Side-chain substitutions in a minibinder against D-aminoacyl-tRNA deacylase

An arginine stood on a helical stretch at one side of this site, its long side chain offering both a charged tip and a stem to pack against. The target was bacterial D-aminoacyl-tRNA deacylase, which removes D-amino acids from mischarged tRNAs. Every structure and binding outcome described here was computed, not measured.

Target sequence: MIALIQRVEKSWVKVNGEQIAAIGRGYNILLGVMEGDTYEDVTKLVRKVLALRIFPNEEGKMDRNIVQVVGEVLVVSQFTLAGRIKKGNRPDFTGAMEPKGAKTLYELFIEVLSRELTVASGEFGAMMEVGIVNDGPVTIIADSKTL

Starting binder, 65 residues: SNRRYEQIVYQDEDGNLVIERTDGERTVTIILTTDGDVLIYDEDGELIERADDRELIFILANLFS

Co-folded model of the target and the binder:
């Protein structure tokens, strides 16, 4: 399971020109559910998201996690991202999970993460416009298969 | 540099991932094609870089830096 994590000042999702979700300071997460992913991949990525120390302390050093700064998370399912990152050094056309299984794990990721943080989400399978105001920038890719 | 920027991310009709990124002075368009290419265009529509998905995280982290 792939998470593209971007530190933001704010982020939002629009569908058909209407804003359906928004957050302030925290993370935008583009989530790619890969073929062969399970609930264990969800758990590993959630732990990584909570543990990342990429917010500055009083000295300007990256020392705080998202819980400590009372950050919010916007989770967006991105099927295209999952297919692309899976490819690596050779073609792999079966990287992304089929939509029904992907939706189940996407919803589980949101549910588990919501136990610790305020989480907003896009609409799975919709044509979405995602707005991102980067903070930093700080961009992290997390792969559950290498954690 | 520690630069604030904005992005709009959407999927086009062909299934490509489109990222429009601006720092308020410059705007670029990053297209992640379904074929695995990463194409970067300037405001005038000129192709300024072509890469593959292995370079994506580096491009996202360093564009405008």
């Amino acid at each position: 399971m792939i998470a593209l994590i971007q530190r933001v000042e704010k982020s939002w999702v629009k569908v058909n020109g209407e804003q359906i979700a928004a957050i302030g300071r925290g993370y935008n997460i583009l989530l790619g559910v890969m073929e062969g992913d399970t609930y264990e991949d969800v758990t590993k990525l959630v732990r990584k998201v909570l543990a990342l120390r990429i917010f500055p302390n009083e000295e300007g050093k990256m020392d705080r996690n998202i819980v400590q700064v009372v950050g919010e998370v916007l989770v967006v399912s991105q099927f295209t991202l999952a297919g692309r990152i899976k490819k690596g050094n050779r073609p792999d056309f079966t990287g992304a999970m089929e939509p029904k299984g992907a939706k189940t794990l996407y919803e589980l990721f949101i549910e588990v993460l919501s136990r610790e943080l305020t989480v907003a989400s896009g609409e799975f399978g919709a044509m979405m416009e995602v707005g991102i105001v980067n903070d930093g920038p700080v961009t992290i890719i997390a792969d559950s298969k290498t954690l | 540099s520690n630069r604030r920027y904005e992005q709009i991310v959407y999927q086009d009709e062909d299934g490509n991932l489109v990222i429009e990124r601006t720092d308020g002075e410059r705007t670029v368009t990053i297209i992640l094609t379904t074929d695995g290419d990463v194409l970067i265009y300037d405001e005038d529509g000129e192709l300024i870089e072509r890469a593959d998905d292995r370079e994506l995280i580096f491009i996202l982290a360093n564009l405008f830096s």

That arginine was target R84, contacted by binder L32, T33, D37 and D53. The binder's first strand ran alongside the target's, with Y5, Q7 and V9 making backbone hydrogen bonds to target N134, I132 and V130. From the binder's helix, I57 and L60 reached target I141 and L4. Each mutant below carried several binder substitutions and was compared with the running best, initially the starting design.

The first mutant combined N2D, I8T, L17I and I57R. N2 had grazed target G136, while I8, L17 and I57 had rested on target E129, Q78 and I141, respectively. Predicted binding was sharply reduced, and no reliable pose emerged. Putting a charged arginine against hydrophobic I141 may have been costly, as may the smaller, more polar threonine at position 8.

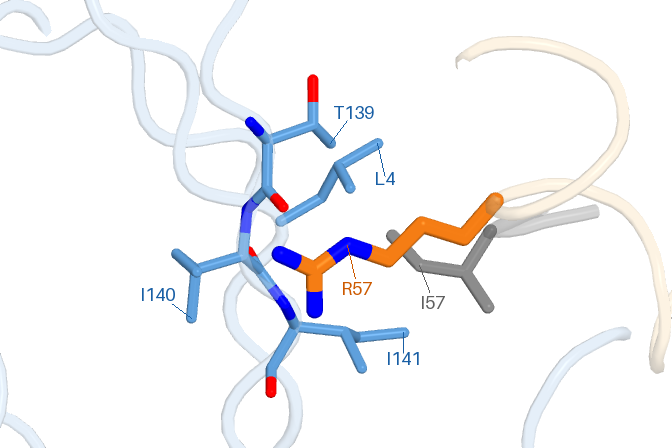
I57R laid onto the earlier pose near target L4, T139, I140 and I141, with the old side chain gray, the new one orange and target residues blue. Here and below, any dashes link polar atoms that lie close in one sampled model; some don't hold up in repeat predictions, and the text doesn't count them.

Next came R4D, I8T and L17V. R4 had formed a salt bridge with target E9, and I8 and L17 had lain against target E129 and Q78. This mutant scored far below the running best and could not be placed confidently. Aspartate would turn the attraction to E9 into repulsion, though I8T, shared with the previous mutant, was also a suspect.

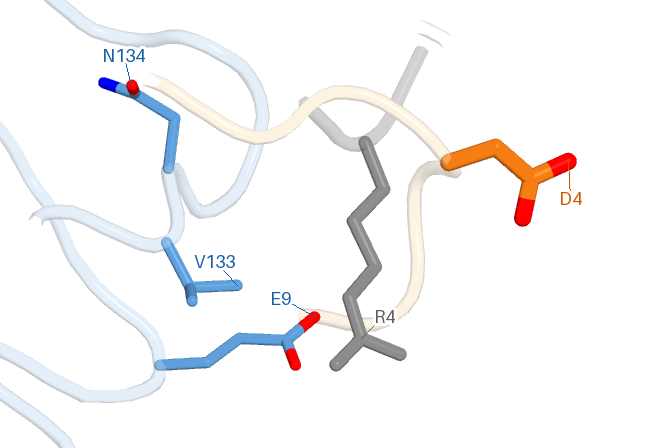
R4D laid onto the earlier pose beside target E9, V133 and N134.

R21I, E55D and F58H altered peripheral positions: R21 had brushed target Q6, and the two helix residues had no steady partner. Predicted binding was improved, and all three were carried forward. None of the new side chains held a target contact, although binder Q7 gained packing on target I132 and binder R4 lost its packing on target E9. These small shifts did not clearly explain the gain.

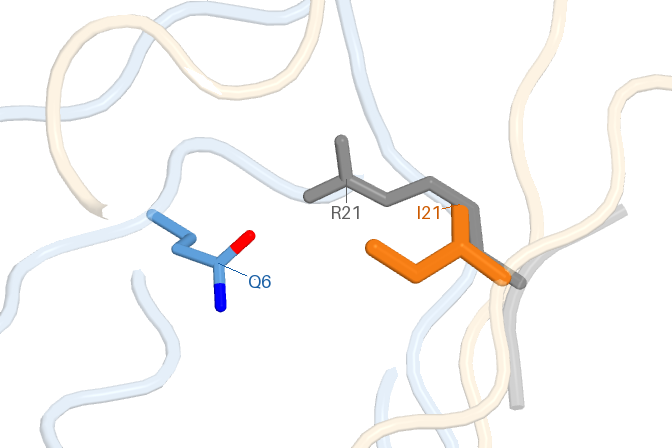
R21I shown with target Q6.

The following mutant carried S1L, D35A and D53S. S1 had skimmed target G136 and P137, and D35 had a backbone hydrogen bond with target K87. D53 had packed on K87 and bonded to the backbone of target G88. Predicted binding was essentially unchanged, so the running best stayed. L1 and S53 made no steady contact, and A35 only grazed target K86 and P91. New packing elsewhere, including binder L32 on target T80, may have offset the lost bonds.

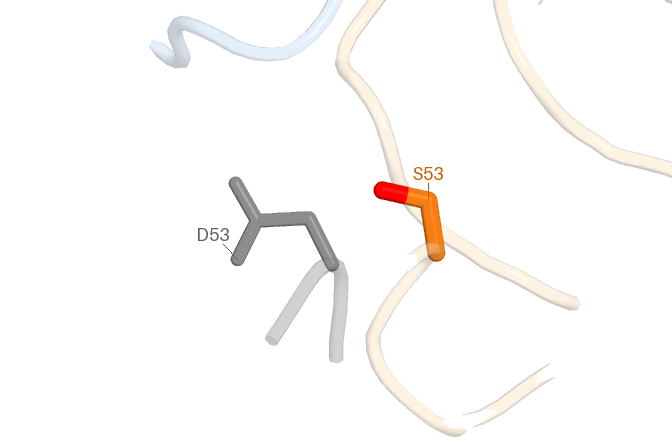
D53S with the old binder laid onto the new pose, where no target residue is near enough to draw.

D53S was then paired with L32N and I57F, replacing residues that had touched target K87 and G88, R84, and I141, respectively. The mutant scored about level with the running best and was not kept. F57 spread across target I2, L4, L81 and I141, S53 packed on R84, and N32 made a backbone hydrogen bond with R84. However, binder Q11 and G15 lost their bonds to target T80. The hydrophobic patch seemed to accommodate an aromatic ring, with gains and losses roughly cancelling.

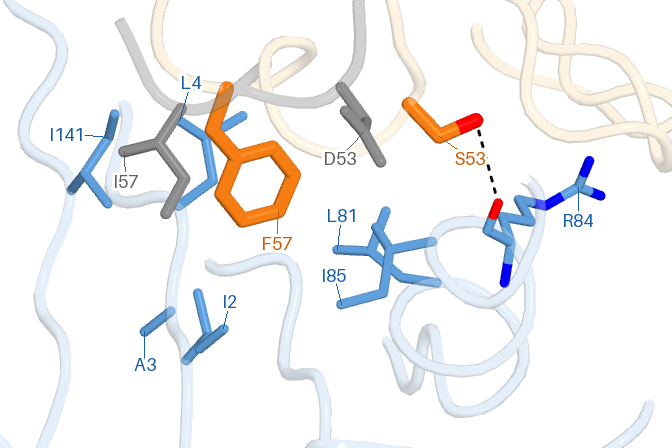
I57F and D53S among target I2, L4, L81, R84, I85 and I141.

I8Y, V9I, Q11K and D12A all fell on the first strand. I8 had packed on target E129, V9 had paired with the backbone of target V130, Q11 had bonded to target T80, and D12 had brushed target M127. The set was predicted to destabilize the complex severely. The binder adopted a different pose, with I9 against target T104, E107, L108 and E111. So many changes along one strand probably disfavored its original pairing.

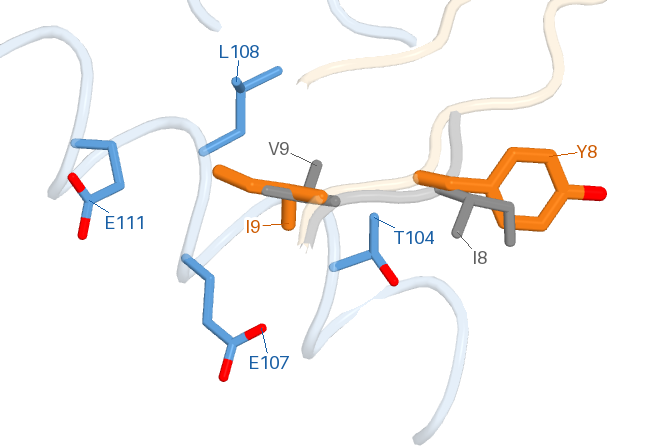
V9I and I8Y near target T104, E107, L108 and E111, with the old binder laid onto the new pose.

Another mutant introduced R3K, Y5I, L17R and F64M. Y5 had paired with target N134 and packed on it and P137, while L17 had covered target Q78 and T80. R3 had only grazed the target, and F64 had no steady partner. Predicted binding fell steeply, leaving no trustworthy pose. Losing the tyrosine's broad surface or crowding position 17 with a long, charged residue could each have contributed.

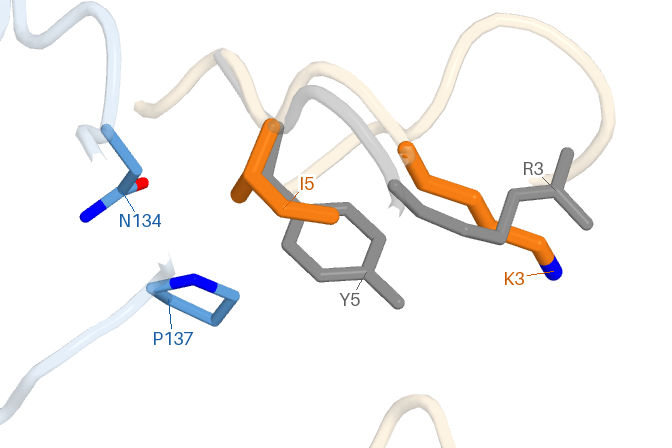
Y5I and R3K laid onto the earlier pose beside target N134 and P137.

L17Y, D37Y and D53S came next. L17 had sat on target Q78 and T80, D37 had a backbone bond with target R84 and a salt bridge to target K87, and D53 had contacted K87 and target G88. The result scored far below the running best, with its placement uncertain. D53S had been tolerated in other combinations, pointing toward the bulky tyrosines or the removal of both acids near this basic stretch.

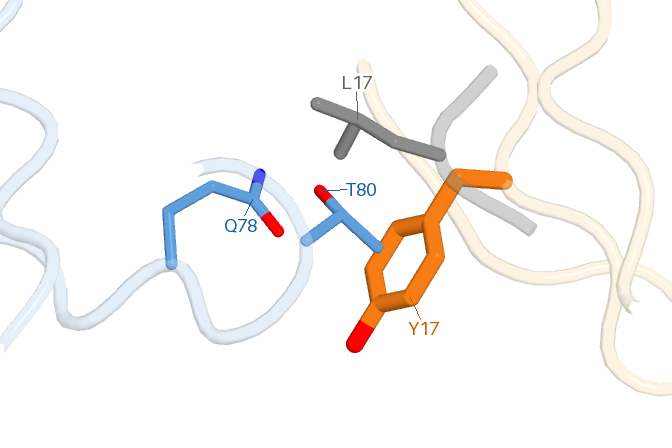
L17Y shown with target Q78 and T80.

In the mutant with N2I, E6A and L32A, the original N2 had brushed target G136, E6 had lightly touched target I132 through N134, and L32 had packed on target R84. Predicted binding was greatly reduced. I2 now reached target E9, A6 kept the light contacts and A32 still met R84, while binder G15 lost its bond to target T80. The alanines may have weakened the binder's sheet, but the contacts offered little explanation for so large a drop.

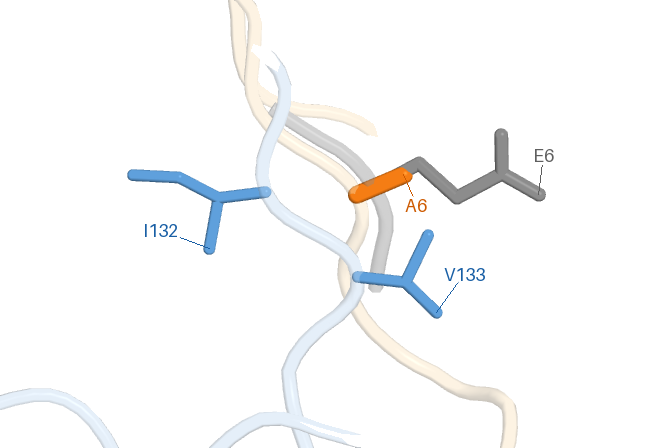
E6A beside target I132 and V133.

V9I, I21R and I57V were tested together. V9 had paired with target V130, I21 had no steady contact, and I57 had packed on target I141. They were predicted to stabilize the complex, and this mutant became the running best. I9 kept the backbone pairing, the restored R21 brushed target Q6, and V57 touched both I141 and target I85. Binder L17 and L56 gained packing on target L81 and I85, while the bonds to target T80 disappeared. A closer hydrophobic fit was a plausible cause. Evidently, V9I could suit the original pose, and the earlier gain had not required R21I to be kept.

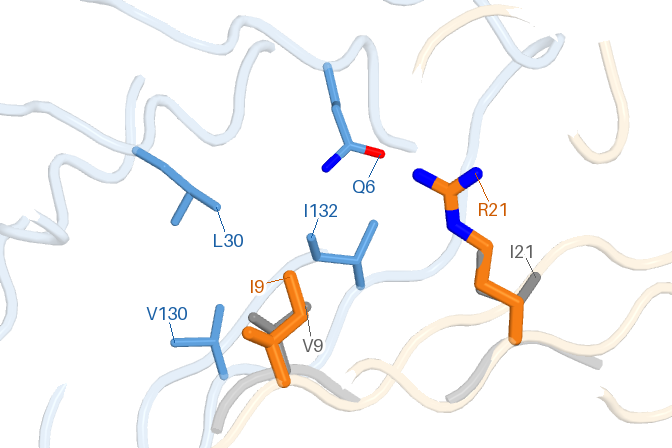
V9I and I21R with target Q6, L30, V130 and I132.

The next set was L17V, I31T, E49K and S65N. L17 had packed on target Q78 and L81, S65 had grazed target P137, and the other two had no steady partner. It scored above the running best, and all four substitutions were retained. V17 settled on target T80, the only steady contact among the new residues. Binder L60 gained target I141 and binder L63 gained P137, although V57 lost target I85. The smaller valine may have let the helix seat differently. L17V had also appeared in a much poorer mutant, so its companions or background mattered.

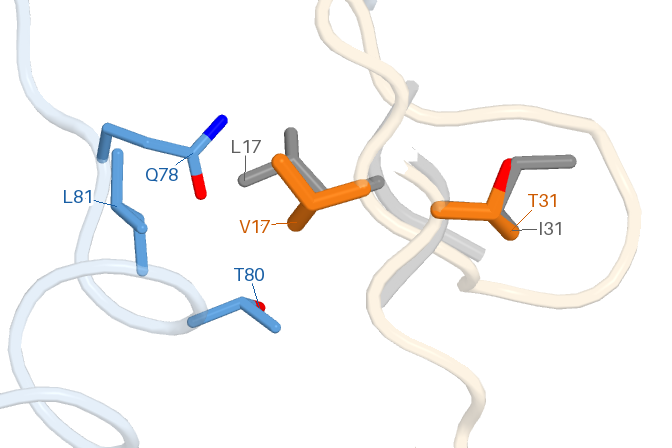
L17V and I31T with target Q78, T80 and L81.

I8Q, D12N and L32N replaced a residue packed on target E129, one skimming target M127 and one packed on target R84. Predicted binding was heavily reduced, and the pose was unresolved. Since L32N had been tolerated in an earlier combination, suspicion fell more on I8Q, which removed a branched, strand-favoring side chain from the pairing strand.

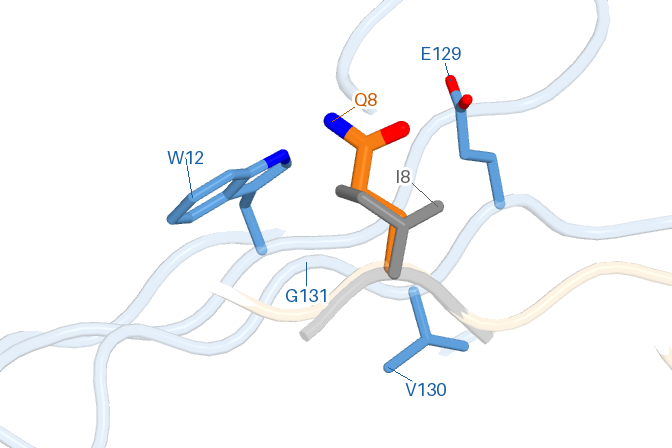
I8Q beside target W12, E129, V130 and G131.

A further mutant held R3K, Q11M, G36L and D53E. R3 had no steady contact, and Q11 had lightly touched target Q78, T80, M127 and M128. G36 had a backbone bond with target R84, and D53 had packed on R84 and formed a salt bridge with it. These changes were predicted to destabilize the complex strongly. K3 bonded to the backbone of target G136, M11 packed on M127 and L36 on R84. But E53 lacked the salt bridge, and binder G36's bond was gone, along with the R84 contacts of binder D37 and L56. Added bulk probably disturbed the fit around the arginine.

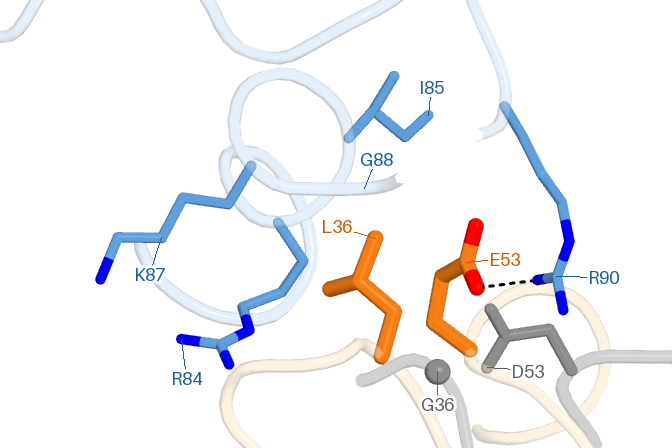
D53E and G36L with target R84, I85, K87, G88 and R90.

I8V, Q11S and L56F followed. I8 had lain on target E129, Q11 had only light contacts, and L56 had packed on target R84 and I85. The mutant scored far below the running best. V8 still touched E129, S11 met target M127, and F56 traded I85 for target L81. The ring may have fitted less well than leucine, though the contacts changed little for such a loss.

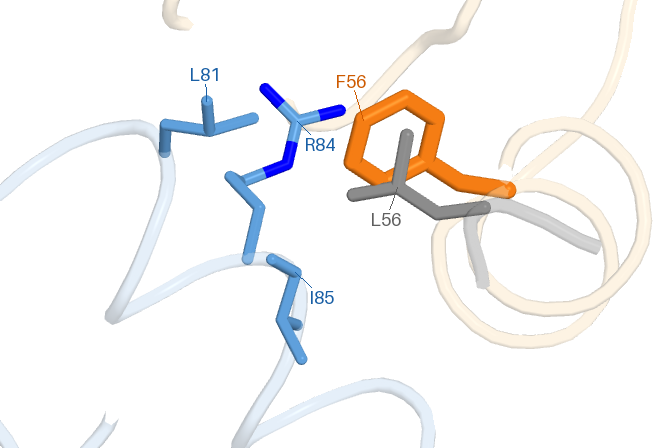
L56F beside target L81, R84 and I85.

With R4H, V38A and L60N, the replaced residues had packed on target V133, brushed target R84, and covered target I85 and I141, respectively. Predicted binding was much reduced. H4 kept only glancing contacts, while A38 and N60 had no steady ones. Binder D37 and D53 also lost their bond and salt bridge to R84. Polar asparagine likely made a poor partner for the two isoleucines, loosening the helix.

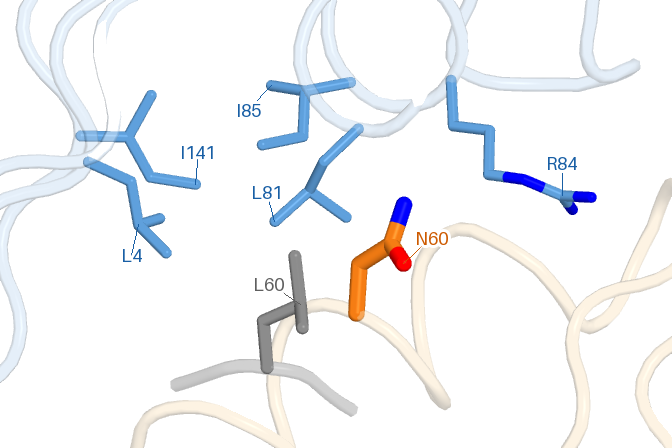
L60N among target L4, L81, R84, I85 and I141.

R3Y, Y5E, Q11H and T34A made up another mutant. Y5 had paired with target N134 and packed on it and P137, whereas R3, Q11 and T34 had light contacts at most. It scored below the running best. E5 preserved the tyrosine's contacts and H11 packed on target M127, but binder L60 and L63 slipped off target I141 and P137. The backbone pairing thus did not need tyrosine, although the ring may have supported nearby packing.

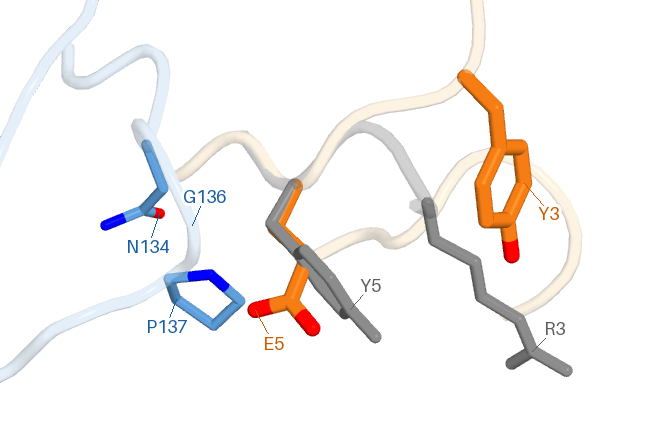
Y5E and R3Y with target N134, G136 and P137.

L32I, D37H and L56K all changed residues that had contacted target R84, with L56 also touching target I85. A large destabilization of the complex was predicted. The pose shifted, I32 and H37 had no steady contact, and K56 bonded to the backbone of target T80. Binder T33, G36 and D53 lost their polar links to R84 as well. Removing an acid and adding a lysine probably made this surface less welcoming to an arginine.

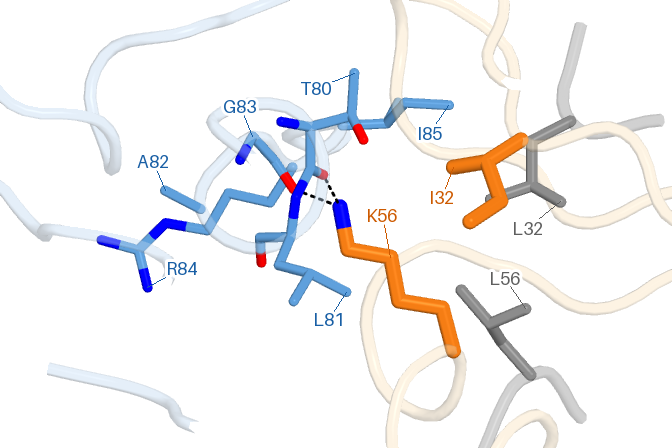
L56K and L32I beside target residues T80 through I85.

R4W, I8V and L56V replaced residues that had packed on target V133, E129, and the R84 and I85 pair, respectively. Predicted binding dropped markedly. V8 kept E129, but W4 only grazed target N134 and V56 hardly reached its former partners. Binder L60 and L63 lost target I141 and P137. Valine may have been too short at position 56, though I8V had also appeared in another poor mutant.

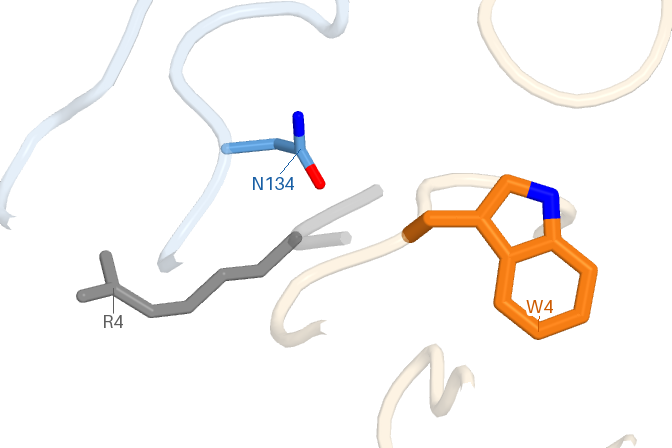
R4W near target N134, with the old binder laid onto the new pose.

The overall best was therefore the mutant that introduced L17V, I31T, E49K and S65N, while inheriting V9I, E55D, I57V and F58H. It scored far above the starting design, and its predicted interface was confident.

Final binder: SNRRYEQIIYQDEDGNVVIERTDGERTVTITLTTDGDVLIYDEDGELIKRADDRDLVHILANLFN

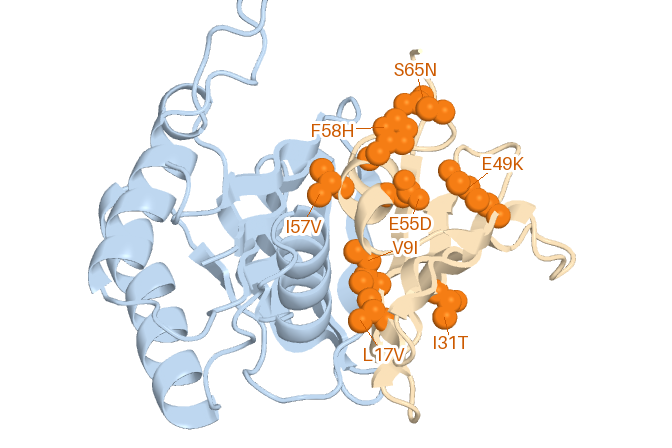
The whole final complex, with the target pale blue, the binder pale orange and side chains that differ from the start as orange spheres.

Because substitutions always came in groups, the lessons for single positions remained inferences. The predictions favored a binder strand paired through positions 5, 7 and 9 with target N134, I132 and V130, with binder Q7 also bonding to target Q6 and N134. They favored isoleucine at binder position 8, where every mutant carrying a replacement fared much worse, and keeping R4, Y5 and Q11. Valine or leucine suited position 17, while mutants with arginine or tyrosine there did poorly.

Around target R84, the predictions favored backbone hydrogen bonds involving binder T33, G36 and D37, packing from L32 and L56, and an aspartate at position 53, although serine there was tolerated in earlier designs. Against target I85, I141 and P137, they favored hydrophobic residues: leucines at binder positions 56, 60 and 63, and valine at 57, where larger nonpolar side chains also fitted. The changes to avoid were charged or polar groups on that hydrophobic face, extra bulk or positive charge around R84, and wholesale alteration of the pairing strand.